Client: How does a binder grip a site that mixes exposed hydrophobic side chains, prolines and acidic groups?

Consultant: It must cover the greasy surface without stranding polar groups away from water. That is the problem posed by this antibiotic biosynthesis monooxygenase from Sphingomonadaceae. The complexes discussed here are models, and every binding outcome is a prediction drawn from them.

Client: The target sequence is: MKIVIARAQVISDMREVFVGAAGACVAATRREPGCLAYDMYESLTEPGVFVAVEQWESEVAIDAHFLLPHTAAFLETAARCVTTPPLIEEYEASERRVR

The starting nanobody is: EVQLVESGGGLVQAGGSLRLSCAASGFTFKSGEVTWYRQAPGKEREWVAAILGIGMLMYADSVKGRFTISRDNSKNTVYLQMNSLKPEDTAVYYCNVLLVVETGDREDYWGQGTQVTVSS

The two are predicted to dock like this:
């Protein structure tokens, strides 16, 4: 199982544009084969900092996600909204445990 | 030790083209993010073009369609091809590499910059 954490800092005047595009991307991505979980959150203490937390069955599913039109559309909109390019980190999860 | 050296800047007339290079030394290929930034006098530094860690290209809206970022692994060099240059593109251009060396740890590396001046 793969976990992806993507972090972006959004220009304050572009927040509503970013959130709208992010919502559309979340809805479309949740229908993708191999997407186990996908959502985006804004930091409680750093306004404008957003984090996507994603769970994927495999790296193949992640690679397919980045080829889809809704992903490309979101990244194009995000480029107009971010102060720096997003940081995307990928992790391999060996075990999932409920505490 | 990672070092970054930018080159290819200079004076060019509006509508012209320049190709910037960022040569890395001491850099071993790892998952990382390469970004060109620019800073005009009296302005904040802004990102221009990036190669994300996943290999995807991103461009700031102000340069989309005019600038192209690329990488040549055989030369350990990243390029910024700048076409249809405008006076507004006048700035010092910087190459940045963000390396993720451990879980959650990030290291930034910057070149010293190269001046691009676009005259009308």
């Amino acid at each position: 199982m793969k976990i992806v954490i993507a972090r972006a800092q959004v220009i304050s005047d572009m927040r509503e544009v970013f959130v709208g595009a992010a919502g559309a991307c979340v809805a479309a991505t949740r229908r993708e084969p191999g997407c186990l979980a996908y959502d985006m959150y804004e930091s409680l203490t750093e306004p404008g900092v957003f984090v996507a937390v994603e769970q994927w069955e495999s790296e193949v599913a992640i690679d397919a996600h980045f080829l889809l039109p809704h992903t490309a559309a979101f990244l194009e909109t995000a480029a107009r909204c971010v102060t720096t390019p997003p940081l995307i980190e990928e992790y391999e999860a060996s075990e999932r445990r409920v505490r | 030790e990672v070092q970054l050296v930018e080159s290819g800047g200079g004076l060019v007339q509006a509508g012209g083209s320049l190709r910037l290079s960022c040569a890395a030394s001491g850099f071993t290929f790892k998952s990382g993010e390469v970004t060109w930034y620019r800073q005009a006098p009296g302005k904040e530094r802004e990102w221009v073009a990036a190669i994300l860690g996943i290999g995807m290209l991103m461009y700031a809206d102000s340069v989309k369609g005019r600038f192209t970022i690329s990488r040549d692994n055989s030369k350990n060099t990243v390029y910024l091809q700048m076409n249809s240059l405008k006076p507004e593109d006048t700035a010092v251009y910087y190459c940045n590499v963000l390396l993720v060396v451990e879980t959650g740890d990030r290291e930034d590396y910057w070149g010293q910059g190269t001046q691009v001046t676009v005259s009308s």

Numbering runs sequentially along each chain, without an antibody scheme. In the binder, Glu33 grazes target Pro85, Pro86 and Leu87, while Ile54 packs on target Phe66 and Ile88. Should I expect better or worse binding from E33I+I54F?

Consultant: Worse, so the start remains the working design. Ile33 meets target Leu87 and Phe54 adds target Glu90, but these contacts don't explain the drop.

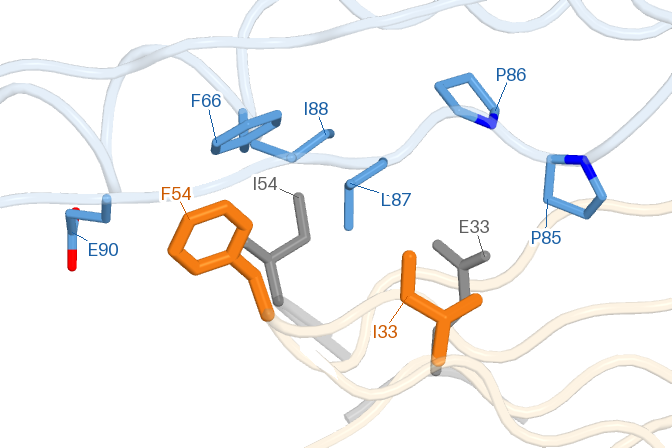
E33I+I54F near target Phe66, Leu87, Ile88 and Glu90, with old side chains gray, new ones orange and target residues blue. Each close-up shows one of several predicted models, with close polar atoms joined by dashes; the discussion ignores those that don't recur across predictions.

Client: Leu52 brushes target Pro85, Pro86 and Ile88; Arg106 rests on target Leu87 and salt-bridges Glu89. Might L52R+R106E bind more poorly?

Consultant: Yes, far poorer binding is expected, with no reliable pose. Charge beside hydrophobic residues and an acid facing target Glu89 could both hurt.

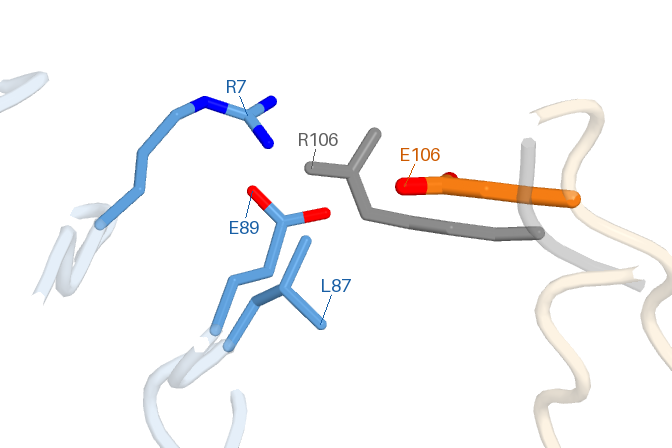
R106E beside target Arg7, Leu87 and Glu89.

Client: Thr103 has no lasting target contact. What does T103N do to affinity?

Consultant: Predicted affinity barely moves, and Thr103 stays. Asn103 makes no stable contact either, though binder Trp47 loses its hydrogen bond to the target's Val82 backbone.

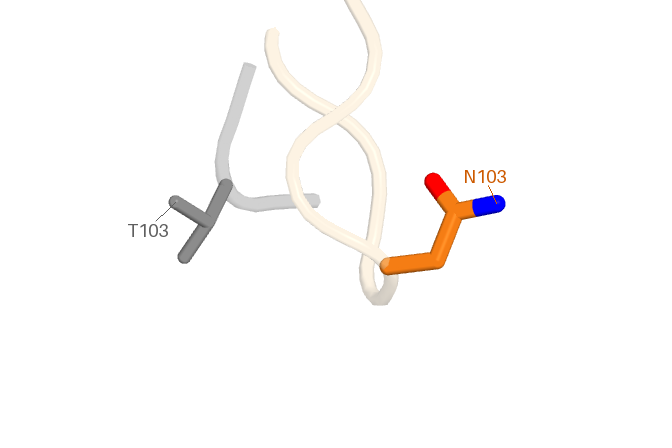
T103N in overlaid binders, with no target residue near enough to draw.

Client: Met58 lies against target Ala79 and Pro86; Gly104 makes no consistent contact. Is M58L+G104V worth ordering?

Consultant: Predicted binding drops, so no. Leu58 keeps target Pro86 but loses Ala79, perhaps lacking methionine's reach. Val104 finds no partner and may constrain its loop.

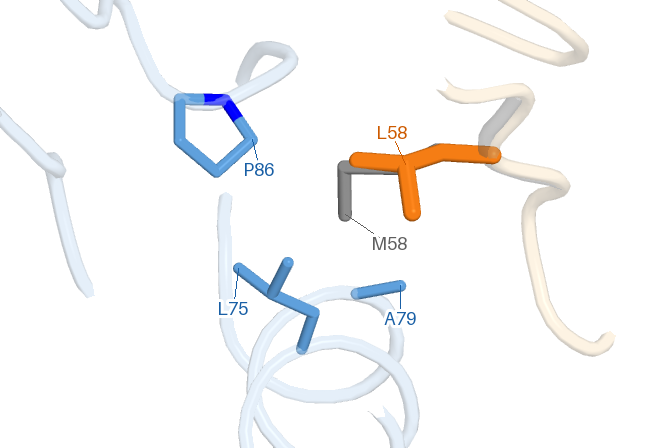
M58L among target Leu75, Ala79 and Pro86.

Client: Glu33 only skims target Pro85 through Leu87. Would E33Q alone weaken binding?

Consultant: No, it should bind better, and it becomes the working design. Gln33 hydrogen-bonds to the target's Pro86 backbone, probably because an amide can donate to a carbonyl where a carboxylate cannot.

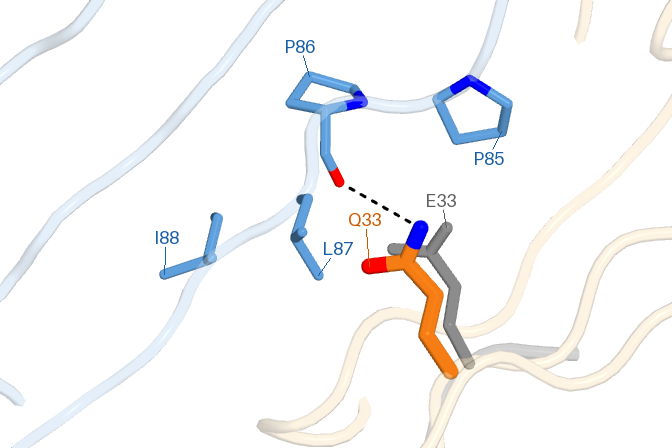
E33Q alongside target Pro85 through Ile88.

Client: Arg106 packs on target Leu87 and Glu89, pairing with the latter's charge. How does R106S affect affinity?

Consultant: It reduces predicted affinity. Ser106 scarcely reaches target Glu89, suggesting that arginine's length and charge matter. Arg106 stays.

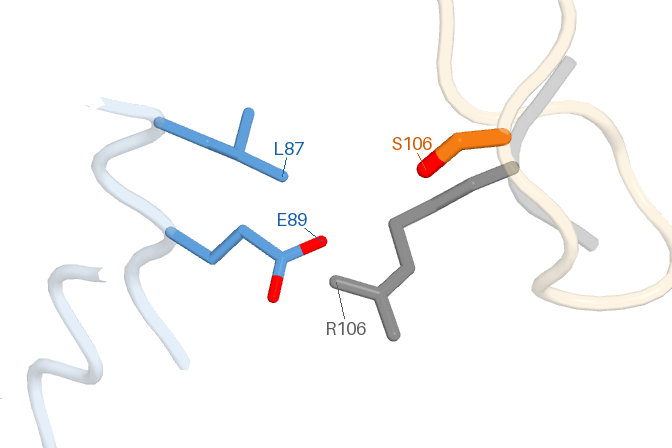
R106S opposite target Leu87 and Glu89.

Client: Gln33 bonds to the target's Pro86 backbone. Does Q33A bind better or worse?

Consultant: Worse, by prediction. Ala33 has no steady contact and no side-chain donor, which supports keeping the amide.

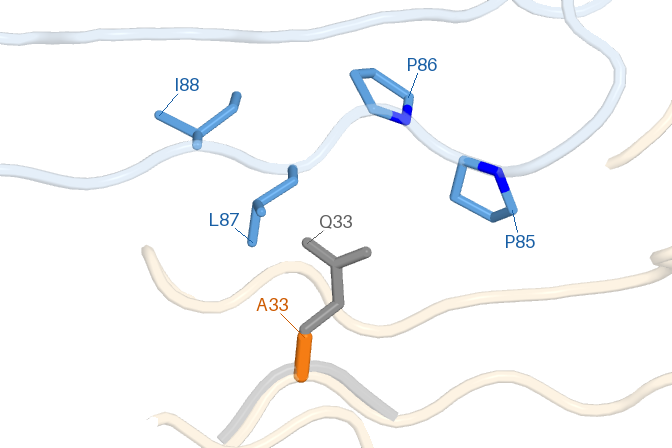
Q33A next to target Pro85 through Ile88.

Client: Q33L+R106H replaces both that Pro86 partner and the arginine on target Leu87 and Glu89. Might binding suffer?

Consultant: Yes, it should be far poorer. The binder adopts another pose, with Leu33 on target Pro33 and Leu68, and His106 on target Ala27 and Ala28. Losing both polar anchors plausibly unseats it.

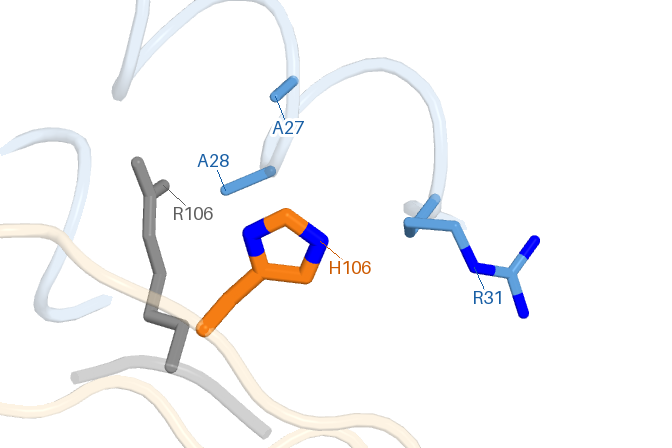
R106H in overlaid binders, near target Ala27, Ala28 and Arg31.

Client: Met56 covers target Phe66 and Leu75, and Gln33 holds the target's Pro86 backbone. What does Q33W+M56F do to affinity?

Consultant: It sharply reduces predicted affinity, and no dependable pose emerges. The rings may be too bulky, though neither can be blamed separately.

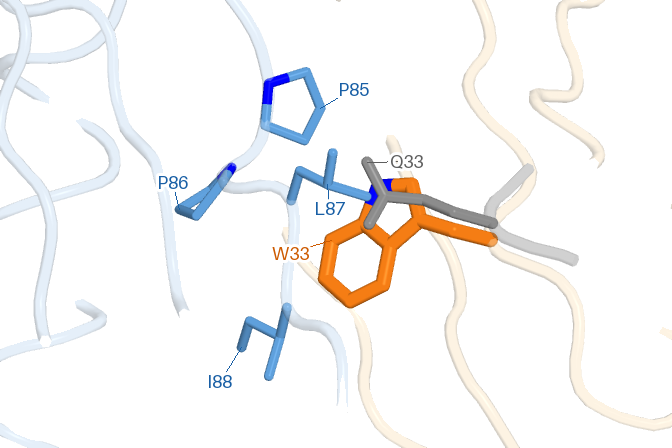
Q33W in an overlay with target Pro85 through Ile88.

Client: Ala50 sits on target Pro85; Leu52 lightly touches target Pro85, Pro86 and Ile88. Better or worse with A50L+L52F?

Consultant: Worse in the prediction. Leu50 adds target Pro86, Phe52 packs on target Ile88, and Gln33 gains a bond to that residue's backbone. But binder Tyr37 shifts from target Thr84 to Pro85, Ile54 shifts from target Phe66 to Asp63, and Trp47 loses its backbone bond. The added bulk seems to displace its neighbors.

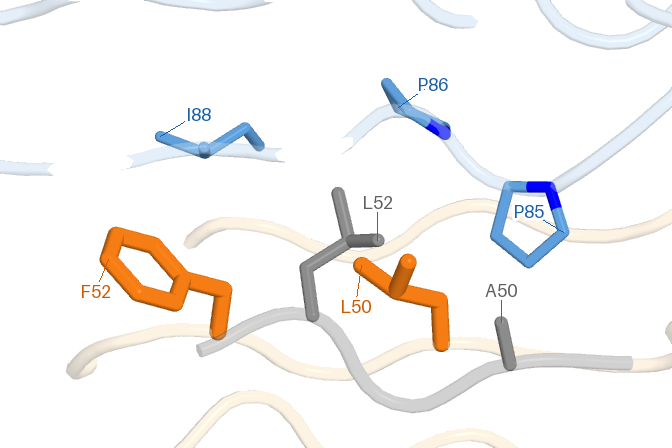
A50L+L52F against target Pro85, Pro86 and Ile88.

Client: Tyr59 grazes target Ala79, while Gln33 bonds to target Pro86. Could Q33K+Y59H bind more poorly?

Consultant: Yes, much poorer binding is expected, without a trustworthy pose. Lysine may substitute badly for a neutral amide, but His59 could contribute too.

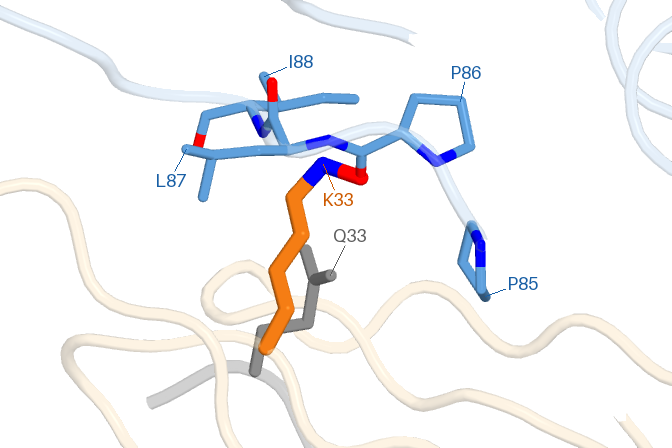
Q33K facing target Pro85 through Ile88.

Client: Ile54 and Met56 both contact target Phe66, and Met56 also reaches target Leu75. What does I54R+M56V do to affinity?

Consultant: It raises predicted affinity, giving a new working design that retains Gln33. Arg54 packs on target Glu59, Ile62, Phe66 and Glu90, and salt-bridges Glu59, Asp63 and Glu90. That probably outweighs the nearby positive charge of target Lys2. Val56 keeps only target Phe66, and its own effect is unknown.

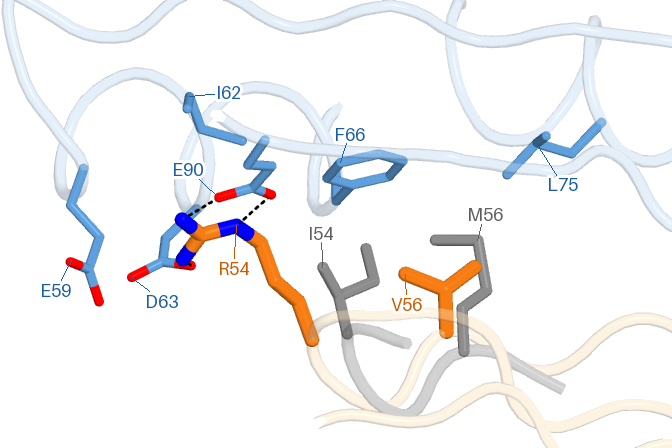
I54R+M56V among target Glu59, Ile62, Asp63, Phe66, Leu75 and Glu90.

Client: Arg54 occupies that acid-lined patch, and Leu98 packs on target Leu87. Should R54F+L98I bind better or worse?

Consultant: Better, so both substitutions join the working design. Phe54 gives up the salt bridges but contacts target Val4, Glu59, Ile62, Phe66, Ile88 and Glu90. Ile98 hardly touches target Leu87, while Gln33 now packs there and bonds to the target's Ile88 backbone. Leu52 settles on Ile88 too. Hydrophobic burial may beat ion pairing here, though neither substitution is isolated. Phe54 also appeared in the weaker E33I+I54F mutant, so its surroundings probably matter.

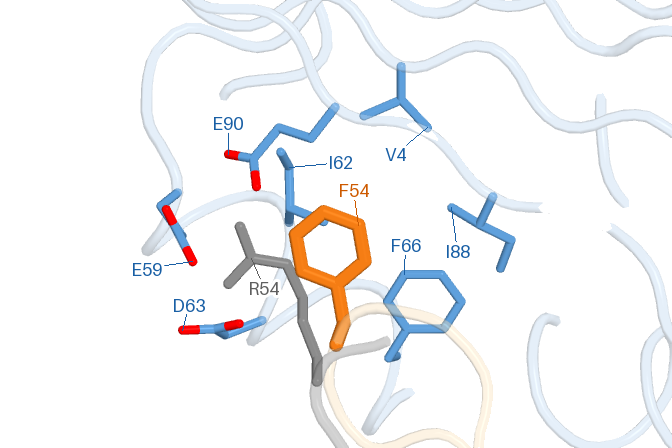
R54F amid target Val4, Glu59, Ile62, Phe66, Ile88 and Glu90.

Client: Thr35 rests on target Pro85, and Val56 on target Phe66. Might T35D+V56I weaken binding?

Consultant: Yes, a large loss is predicted. Ile56 adds target Leu75, but Asp35 puts a charge against target Pro85, a likely desolvation cost. Binder Trp47 loses target Ala79 and its backbone bond, and Phe54 loses target Glu59.

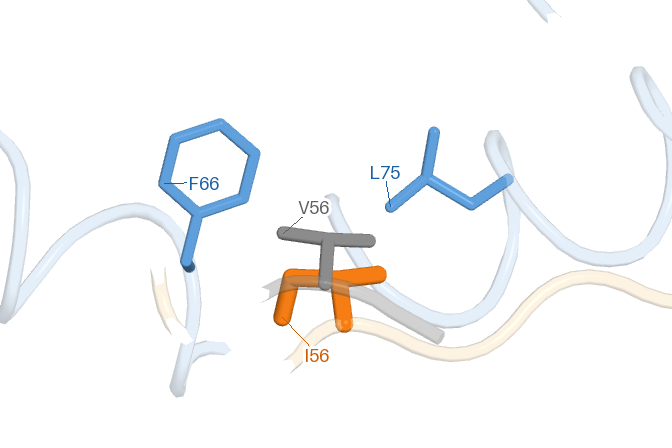
V56I beside target Phe66 and Leu75.

Client: Leu52 packs against target Ile88. How does L52W change affinity?

Consultant: It lowers predicted affinity. Trp52 covers target Pro85, Pro86 and Ile88 and bonds to the Pro86 backbone. However, Gln33 loses its bond to target Ile88, Trp47 its bond to target Val82, and Tyr37 its contact with target Thr84. The indole probably crowds the interface.

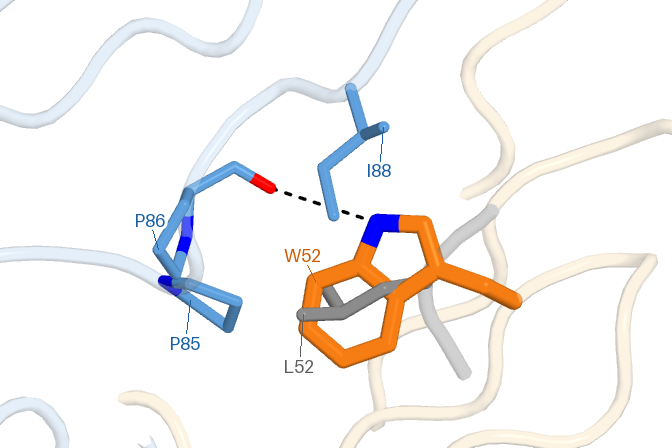
L52W over target Pro85, Pro86 and Ile88.

Client: Gly53 just brushes target Ile88, beside Leu52's contact there. Would you order L52T+G53H?

Consultant: No, predicted binding is far worse. Thr52 retains target Ile88, His53 skims target Ile88 and Glu90, and Met58 gains target Pro85. Phe54, though, loses target Val4, Glu59 and Ile62, perhaps because the loop needs glycine's flexibility to seat the ring.

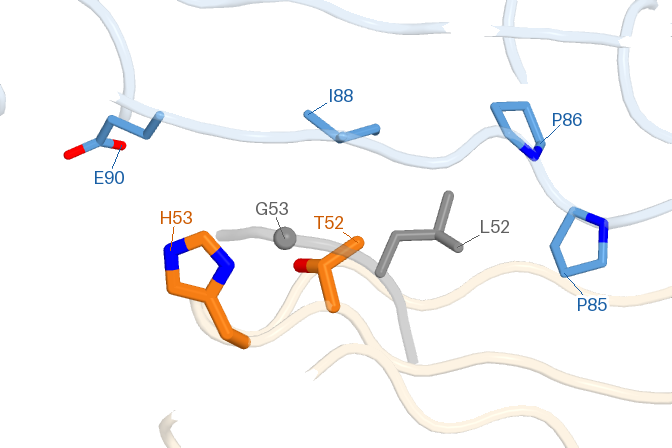
L52T+G53H near target Pro85, Pro86, Ile88 and Glu90.

Client: With Leu52 on target Ile88 and Tyr59 only just touching target Ala79, might L52I+Y59A bind more poorly?

Consultant: No, binding should be similar, and the working design stands. Both positions keep their contacts, suggesting that isoleucine fits and the tyrosine ring adds little. Binder Lys64 gains packing on target Glu76, while Met58 loses target Leu75.

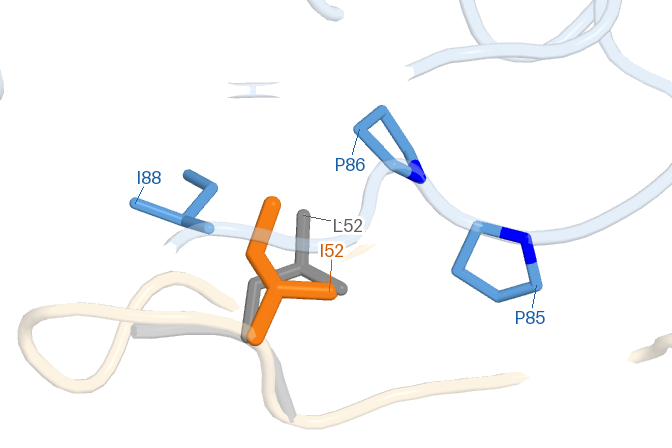
L52I by target Pro85, Pro86 and Ile88.

Client: Which design comes out best?

Consultant: The one carrying E33Q+I54F+M56V+L98I relative to the start. It is predicted to bind far better, with a confidently modeled interface. Its sequence is: EVQLVESGGGLVQAGGSLRLSCAASGFTFKSGQVTWYRQAPGKEREWVAAILGFGVLMYADSVKGRFTISRDNSKNTVYLQMNSLKPEDTAVYYCNVILVVETGDREDYWGQGTQVTVSS

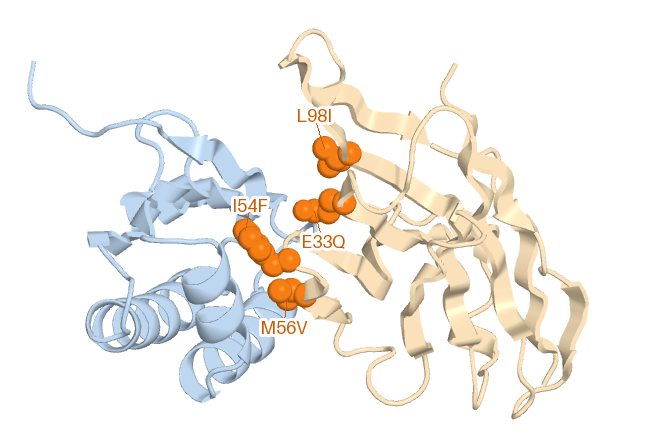
The final complex, with the target pale blue, the binder pale orange and side chains that differ from the start as orange spheres.

Client: What does this target want from a binder?

Consultant: The predictions favor a neutral amide at binder position 33, bonding to the target's Pro86 and Ile88 backbone, and arginine at 106, facing target Glu89. They favor phenylalanine at 54, in the company of Gln33, Val56 and Ile98, covering the patch around target Ile62, Phe66 and Ile88. Position 52 suits a medium aliphatic side chain.

Binder Thr35, Tyr37, Trp47, Ala50 and Met58 cover the target's surface from Leu75 to Pro86, while Asp61 meets target Arg80 and Lys64 pairs with target Glu76. The predictions argue against large rings at 52 and against giving up Gln33 or Arg106. Less certainly, since these came in paired substitutions, they discourage charge at 35 or 52, bulk at 50 and replacing Gly53.